# Shaping an antibody against the helices of Acinetobacter LprI

The starting design is an antibody Fv whose heavy chain (HC) and light chain (LC) loops sit against a helical surface. Its target is the lysozyme inhibitor LprI N-terminal domain-containing protein from Acinetobacter.

Target sequence: MSNQDQEKFILMPAELSLETATKRAEEQLAENFGIFKNMNRYCTEQELTRQKSRWIEKRAGELQDQYRALVKVVGRTSC

Starting design: VH: EVKLLESGGGLVKPGGSLKLSCTASGIDISKYYMSWVRQIPEKRLEWVASIDLQGDAFYPDSVAGRFTISRDNVRNILYLQMSSLRSEDTALYYCARSGSFSYWGQGTLVTVSS VL: DIVMTQAAFSNPVTLGTSASISCRSTKSLLFNNGITYLYWYLQKPGQSPQLLIYQLSNRASGVPNRFSSSGSGTDFTLRISRVEAEDVGVYYCAQKYELPFTFGGGTKLEIK

Backbone model:
Amino acid sequence: MSNQDQEKFILMPAELSLETATKRAEEQLAENFGIFKNMNRYCTEQELTRQKSRWIEKRAGELQDQYRALVKVVGRTSC
Amino acid sequence: EVKLLESGGGLVKPGGSLKLSCTASGIDISKYYMSWVRQIPEKRLEWVASIDLQGDAFYPDSVAGRFTISRDNVRNILYLQMSSLRSEDTALYYCARSGSFSYWGQGTLVTVSS
Amino acid sequence: DIVMTQAAFSNPVTLGTSASISCRSTKSLLFNNGITYLYWYLQKPGQSPQLLIYQLSNRASGVPNRFSSSGSGTDFTLRISRVEAEDVGVYYCAQKYELPFTFGGGTKLEIK
């Protein structure tokens, strides 16, 4: 590998941890709470709590998938 | 650095239509909820539209059925299609990242007048 | 709709002294997760609004620690210690607890 190839690389972990993805998902939910509440406006408070947990879990998975796709693009040389 | 640049404002007669654009750089708008907020000059701020990660749109009653928020994730542009415009829609229109409204453009002025 | 109420003007303050700006909501902004969905913005003359405080008491990035915010579920206060000339502008409170998102009418900070 040439020095030019090294300058094009970013060293990244292979996966985003579930703990980090979950924390990020929680932050995103908090940022958009009013819309989340509106989407679940017919829920009881118990149902809303379950919907929060489901949303966070699903979003964390999406963030892990997005990270995996990023690693594939960034972890390759051009083309 | 995040930059949001609104355009497409202008003078329109009542009942007319106008499409606003917000060109984003330094942020991938496909990753965030996005919003339009308007300000009547030297008066209050009013939320007018939001779009979520799935493309679902949300509006207050004051503009529901007349305004449509959308985005082109490839070009990184947020849109507001306005129709059946009224004099009370006269305002400076900002685009913003919806979360905490933490990034705002400079606004584009829409004037609805005969 | 949640109405956010602010006085249009603060009491004029001398540079270097403290200012307080009040905001009231018609409904509690505190959810059972312990988060209060109250936000503060500053609009300096000729500029777009900028975020100062999110979720009651968290300062946005780059906001000096002389800005602080506290409150109950319906009564909120933004405090500015050691007011500087650059703090002049209109301060808006807002709620993002439920749709429609709503803003206060703004409070203009005046310097003596």
């Amino acid at each position: 590998m040439s020095n030019q190839d090294q300058e094009k690389f970013i060293l990244m972990p292979a996966e985003l941890s579930l703990e980090t993805a979950t924390k990020r998902a929680e932050e995103q939910l908090a940022e958009n709470f009013g819309i989340f509440k509106n989407m679940n406006r017919y829920c009881t408070e118990q149902e809303l709590t379950r919907q929060k947990s489901r949303w966070i879990e699903k979003r964390a998975g999406e963030l892990q998938d997005q990270y995996r796709a990023l690693v594939k693009v960034v972890g390759r040389t051009s083309c | 650095e995040v930059k949001l640049l609104e355009s497409g404002g202008g003078l329109v007669k009542p009942g007319g239509s106008l499409k606003l654009s917000c060109t984003a750089s330094g942020i991938d708008i496909s990753k965030y909820y996005m919003s339009w907020v308007r300000q009547i000059p030297e008066k209050r701020l009013e939320w007018v539209a939001s779009i979520d990660l799935q493309g679902d749109a949300f509006y207050p009653d004051s503009v529901a059925g007349r305004f449509t928020i959308s985005r082109d994730n490839v070009r990184n542009i947020l849109y507001l299609q306005m129709s059946s415009l009224r004099s009370e829609d006269t305002a400076l229109y900002y685009c913003a990242r919806s979360g905490s409204f933490s990034y705002w453009g400079q606004g584009t002025l829409v004037t609805v007048s005969s | 709709d949640i109405v956010m109420t602010q006085a249009a003007f603060s009491n004029p303050v001398t540079l270097g002294t403290s200012a307080s700006i009040s905001c009231r909501s018609t409904k509690s902004l505190l959810f059972n997760n312990g988060i209060t969905y109250l936000y503060w913005y500053l609009q300096k003359p000729g500029q777009s609004p900028q975020l100062l405080i999110y979720q009651l008491s968290n300062r946005a990035s780059g906001v000096p620690n002389r800005f602080s915010s506290s409150g109950s579920g319906t009564d909120f206060t933004l405090r500015i210690s050691r007011v500087e000339a650059e703090d002049v502008g209109v301060y808006y409170c807002a709620q993002k607890y439920e749709l429609p998102f709503t803003f206060g009418g703004g409070t203009k900070l005046e310097i003596k």

Numbering runs sequentially along each chain, not by an antibody scheme. Every structure and outcome here is computed, with nothing measured in a lab.

HC Tyr33 and Phe58 pack on target Ile35, as do LC Leu99 and Phe101, while LC Phe31, Tyr37 and Tyr97 gather around target Phe33. HC Arg97 forms a salt bridge with target Glu31, and LC Glu98 with target Lys37. Each variant is built on the running best, initially this design, and compared with it.

## LC CDR3 and the surrounding loops

With isoleucine in place of both HC Arg97 and LC Leu99, is the variant expected to keep, gain or lose binding?

Result: Likely to lose binding. HC Arg97 had bridged to target Glu31, and LC Leu99 had packed on target Gly34, Ile35 and Asn38. The variant has no reliable placement, so either the missing charge or isoleucine's different branching could be responsible.

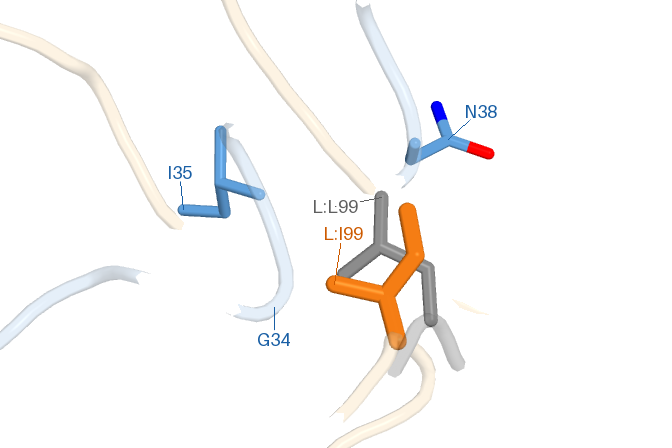
Isoleucine in place of LC Leu99 beside target Gly34, Ile35 and Asn38, with the old side chain gray, the new one orange and the target's residues blue. Only one of the repeated predictions is pictured each time, with dashes for its possible hydrogen bonds; the discussion ignores those that don't recur across predictions.

Does arginine in place of LC Tyr97 disrupt association with the target?

Result: Yes, the prediction is severe disruption. The tyrosine lay against target Phe33 and Lys37, and the new complex cannot be modelled with confidence. Arginine probably suits neither neighbour, removing a ring and bringing positive charge near a lysine.

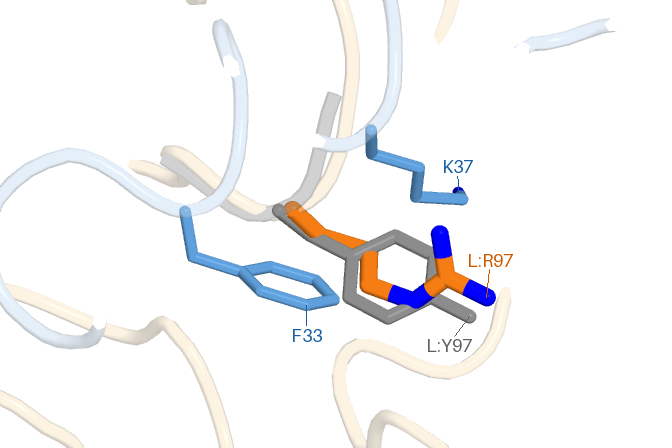
Arginine in place of LC Tyr97, laid onto the earlier design's pose, with target Phe33 and Lys37.

Would threonine in place of HC Lys31, plus leucine in place of LC Gln55, outcompete the running best?

Result: Plausibly not; they look evenly matched in the prediction. HC position 31 only grazes target Gln28, adding Arg59 as threonine, and LC position 55 keeps a faint touch on target Ala30 while losing Glu31. LC Asn32 gains a hydrogen bond to target Glu45, without evident net benefit.

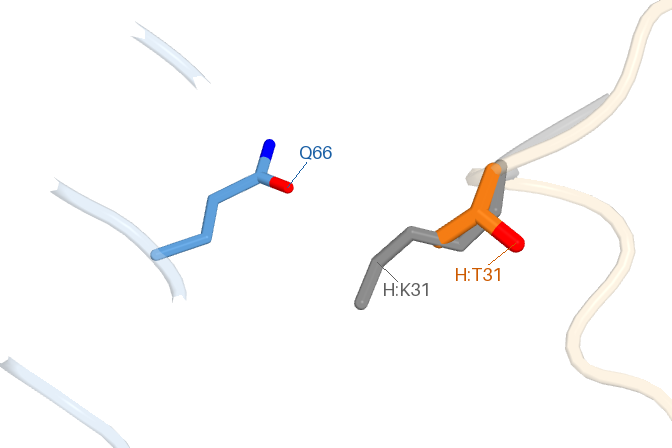
Threonine in place of HC Lys31, with target Gln66.

Is a variant with phenylalanine in place of HC Tyr33 and glutamate in place of LC Leu99 a poorer binder?

Result: Yes, a much poorer predicted binder. Both original residues packed on target Ile35, and no dependable pose emerges. Putting a charge against that hydrophobic side chain seems costlier than removing a hydroxyl, though this pair cannot separate them.

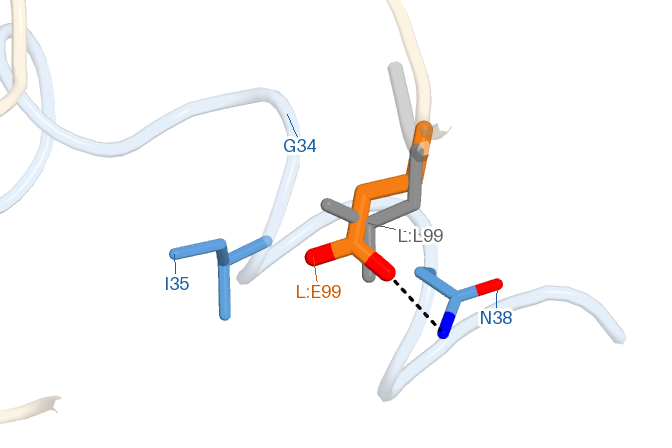
Glutamate in place of LC Leu99, with target Gly34, Ile35 and Asn38.

## LC CDR1 and the surface around target Phe33

Do aspartate in place of LC Asn33 and phenylalanine in place of LC Tyr97 make a stronger binder?

Result: Yes, much stronger by prediction, and this becomes the running best. Where the asparagine merely brushed target Lys52, aspartate forms a salt bridge. LC Phe97 keeps the packing on target Phe33 and Lys37, and HC Leu53 now rests on target Arg59. The charge pair is an appealing explanation, but neither substitution is tested alone.

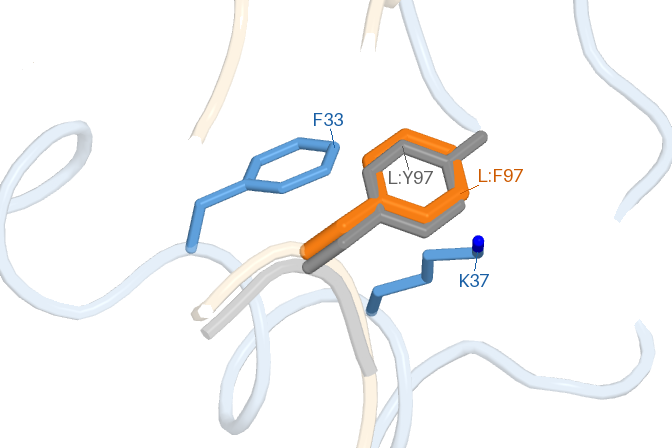
Phenylalanine in place of LC Tyr97, with target Phe33 and Lys37.

With isoleucine in place of LC Phe31, should we expect binding to be kept, gained or lost?

Result: Likely to be kept, with the running best unchanged. Isoleucine gives up target Leu48 but still packs on target Phe33, suggesting that a smaller hydrophobic group is enough here.

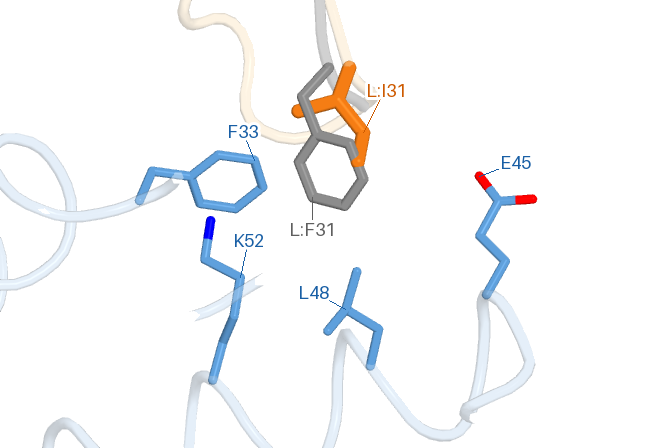
Isoleucine in place of LC Phe31, with target Phe33, Glu45, Leu48 and Lys52.

Do serine in place of HC Lys31 and valine in place of LC Tyr37 disrupt association?

Result: Yes, modelled association is badly disrupted. In the running best, HC Lys31 packs on target Gln66 and makes a backbone hydrogen bond to target Gln28; serine keeps only the bond. Valine reaches target Phe33 but no longer Ala30, and HC Gly99 loses its backbone bond to target Asn32. Either shortened side chain may leave a gap.

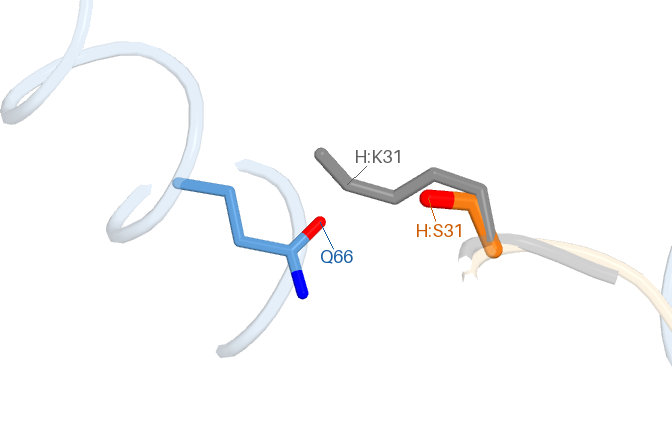
Serine in place of HC Lys31, with target Gln66.

## HC CDR1 and the light chain across from it

Would phenylalanine in place of HC Lys31, isoleucine in place of LC Phe31 and tyrosine in place of LC Phe101 outcompete the running best?

Result: Yes, plausibly, according to the prediction, and all three carry forward. HC Phe31 keeps the contacts with target Gln28 and Gln66 and adds a backbone hydrogen bond to target Arg59. LC Tyr101 stays on target Gly34 and trades packing on Ile35 for a hydrogen bond to its backbone. LC Lys96 also gains a bond to the backbone of target Glu31. LC Ile31, again on target Phe33, was neutral alone, so the gain probably comes from one or both new rings.

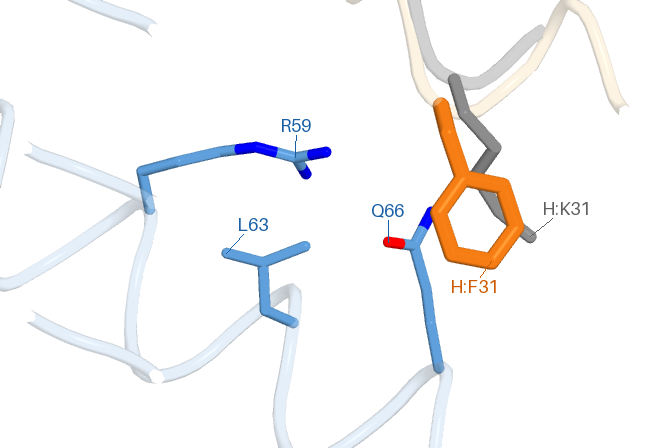
Phenylalanine in place of HC Lys31, with target Arg59, Leu63 and Gln66.

Is a variant with phenylalanine in place of HC Tyr33 and alanine in place of LC Ile31 a poorer binder?

Result: No, an equivalent predicted binder, and it is not adopted. The HC ring still packs on target Asn32, Ile35 and Trp55, and even alanine reaches target Phe33. Near target Lys37, LC Phe97 gains a backbone hydrogen bond and LC Lys27's like-charge approach disappears. The hydroxyl looks dispensable, pointing to LC Glu99 as the trouble in the earlier pairing.

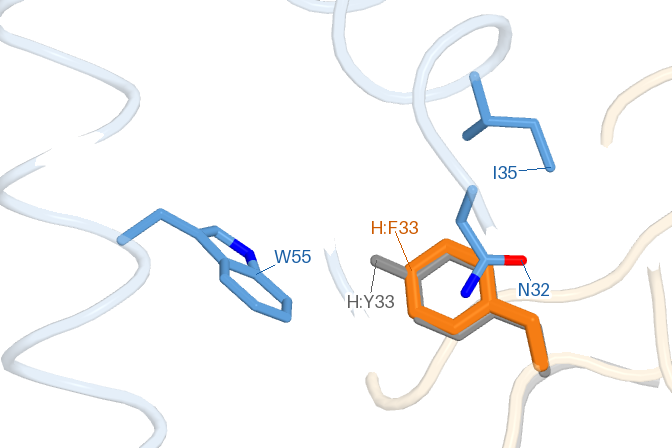
Phenylalanine in place of HC Tyr33, with target Asn32, Ile35 and Trp55.

Does alanine in place of LC Lys96 make a stronger binder?

Result: Yes, predicted to be stronger, and it becomes the running best. Alanine gives up lysine's hydrogen bond to the backbone of target Glu31 but keeps the main-chain bond with target Gly34. HC Ser98 and Ser100 now hydrogen-bond to target Glu31, and HC Ser30 gains a backbone bond to target Gln66. Removing the long side chain may let HC CDR3 settle closer.

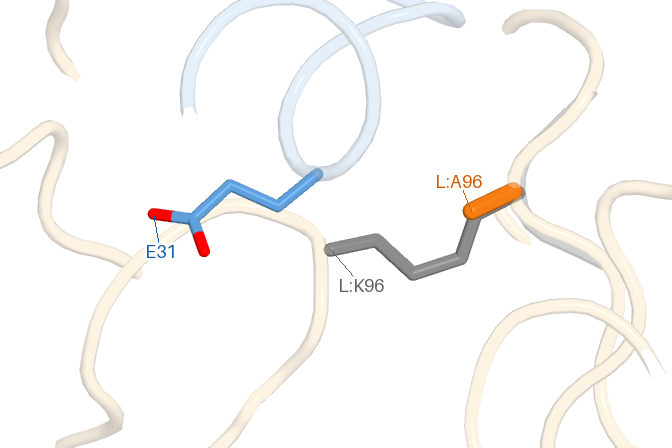
Alanine in place of LC Lys96, with target Glu31.

## HC CDR2 and its neighbouring loops

With serine in place of HC Asp52, tyrosine in place of HC Ser100 and glycine in place of LC Phe97, is binding expected to hold, rise or fall?

Result: Likely to fall. HC position 52 loses its faint contact with target Met39. HC Tyr100 packs on target Glu31, but the hydrogen bonds to it from HC positions 98 and 100 vanish. Glycine only skims target Phe33 and Lys37, where the ring had packed. These losses presumably outweigh a new bond from LC Asn32 to target Glu45.

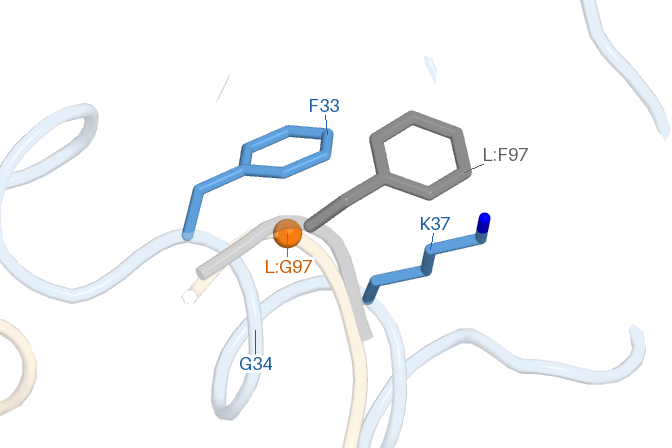
Glycine in place of LC Phe97, with target Phe33, Gly34 and Lys37.

Do serine in place of HC Asp52, isoleucine in place of LC Asn32 and lysine in place of LC Tyr39 disrupt association?

Result: Yes, severely in the prediction. The serine again makes no lasting contact, isoleucine packs on target Glu45 where asparagine grazed it, and lysine, like the tyrosine, hardly reaches target Glu31. LC Tyr37 and Tyr101 gain hydrogen bonds, but HC CDR1 loses contacts with target Trp55, Leu63 and Gln66. The binder may have shifted, though the local changes do not show why.

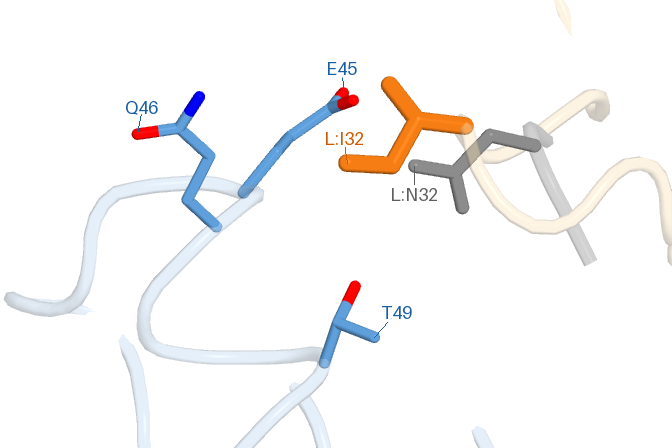
Isoleucine in place of LC Asn32, with target Glu45, Gln46 and Thr49.

## Along the target helix from Ala30 to Asn38

Would glutamine in place of LC Leu99 outcompete the running best?

Result: No, it is predicted to lose by a wide margin. Leucine fitted against target Gly34, Ile35 and Asn38, whereas this variant finds no convincing pose. The site probably wants a nonpolar side chain, and the earlier isoleucine variant hints that shape may matter too.

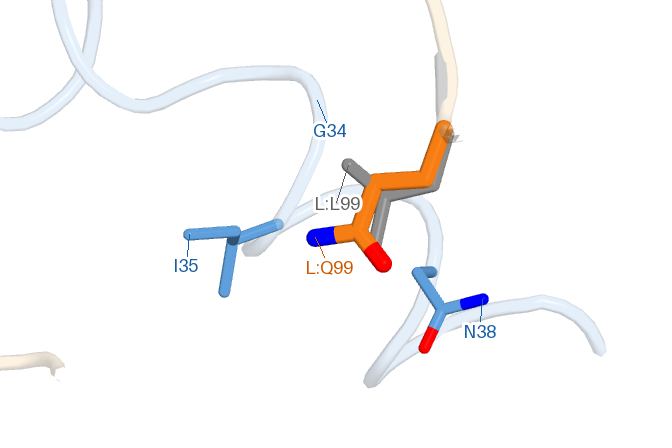
Glutamine in place of LC Leu99, laid onto the earlier design's pose, with target Gly34, Ile35 and Asn38.

Does methionine in place of LC Tyr37 make a poorer binder?

Result: Yes, a poorer predicted binder. Firm packing on target Ala30 and Phe33 fades to glancing contact, and LC Phe97 also loses its packing on target Phe33. A flexible chain apparently cannot replace tyrosine's broad, flat surface.

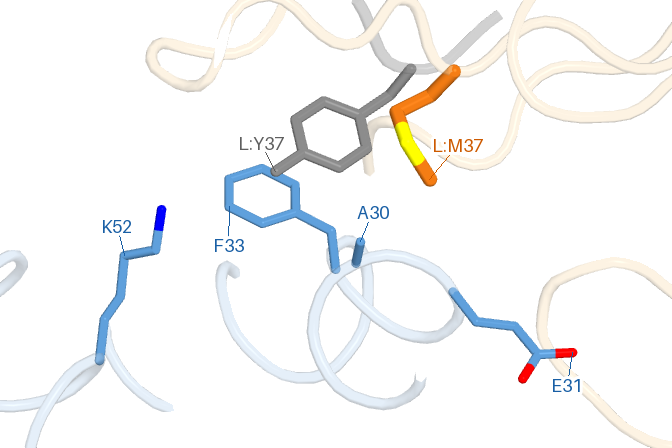
Methionine in place of LC Tyr37, with target Ala30, Glu31, Phe33 and Lys52.

Do arginine in place of HC Gly99, asparagine in place of HC Ser100 and histidine in place of LC Tyr37 make a stronger binder?

Result: No, far weaker by prediction. Arginine forms a salt bridge with target Glu31, but it approaches the like-charged target Arg24 and loses glycine's backbone bond to target Asn32. Asparagine loses serine's main-chain bond with target Glu31, while histidine keeps the packing on target Ala30 and Phe33. HC CDR1 also sheds contacts with target Arg59, Leu63 and Gln66. Crowding in HC CDR3 is plausible, though no substitution is isolated.

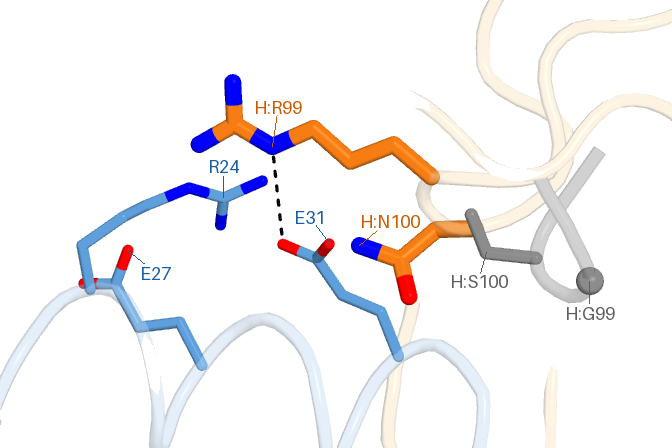
Arginine in place of HC Gly99 and asparagine in place of HC Ser100, with the old binder laid onto the new pose beside target Arg24, Glu27 and Glu31.

## The whole interface

The best design overall carries HC Phe31 and LC Ile31, Asp33, Ala96, Phe97 and Tyr101. Its interface is confidently modelled, and its predicted binding is far better than the starting design's.

Final design: VH: EVKLLESGGGLVKPGGSLKLSCTASGIDISFYYMSWVRQIPEKRLEWVASIDLQGDAFYPDSVAGRFTISRDNVRNILYLQMSSLRSEDTALYYCARSGSFSYWGQGTLVTVSS VL: DIVMTQAAFSNPVTLGTSASISCRSTKSLLINDGITYLYWYLQKPGQSPQLLIYQLSNRASGVPNRFSSSGSGTDFTLRISRVEAEDVGVYYCAQAFELPYTFGGGTKLEIK

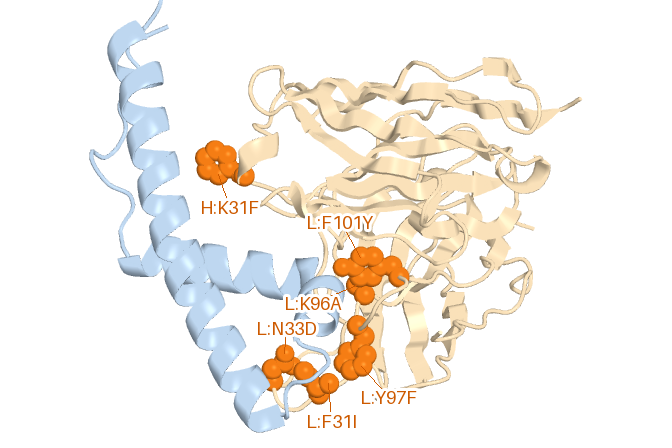
The final complex, target pale blue and binder pale orange, with side chains that differ from the start as orange spheres.

The predictions favor hydrophobic cover for target Phe33, Gly34 and Ile35: leucine at LC 99, tyrosine at LC 37, and rings at LC 97, LC 101 and HC 33. LC 31 tolerates smaller nonpolar residues.

Around that core, the favored design pairs LC Asp33 with target Lys52 and LC Glu98 with target Lys37, and rests HC Phe31 on target Leu63 and Gln66. Small residues at LC 96 and HC 98 to 100 appear to leave room for hydrogen bonds to target Glu31 and Asn32.

The predictions argue against polar or charged residues at LC 99, arginine at LC 97 and replacing LC Tyr37. Less certainly, they disfavor glycine at LC 97 and added bulk in HC CDR3, even when it brings a new salt bridge.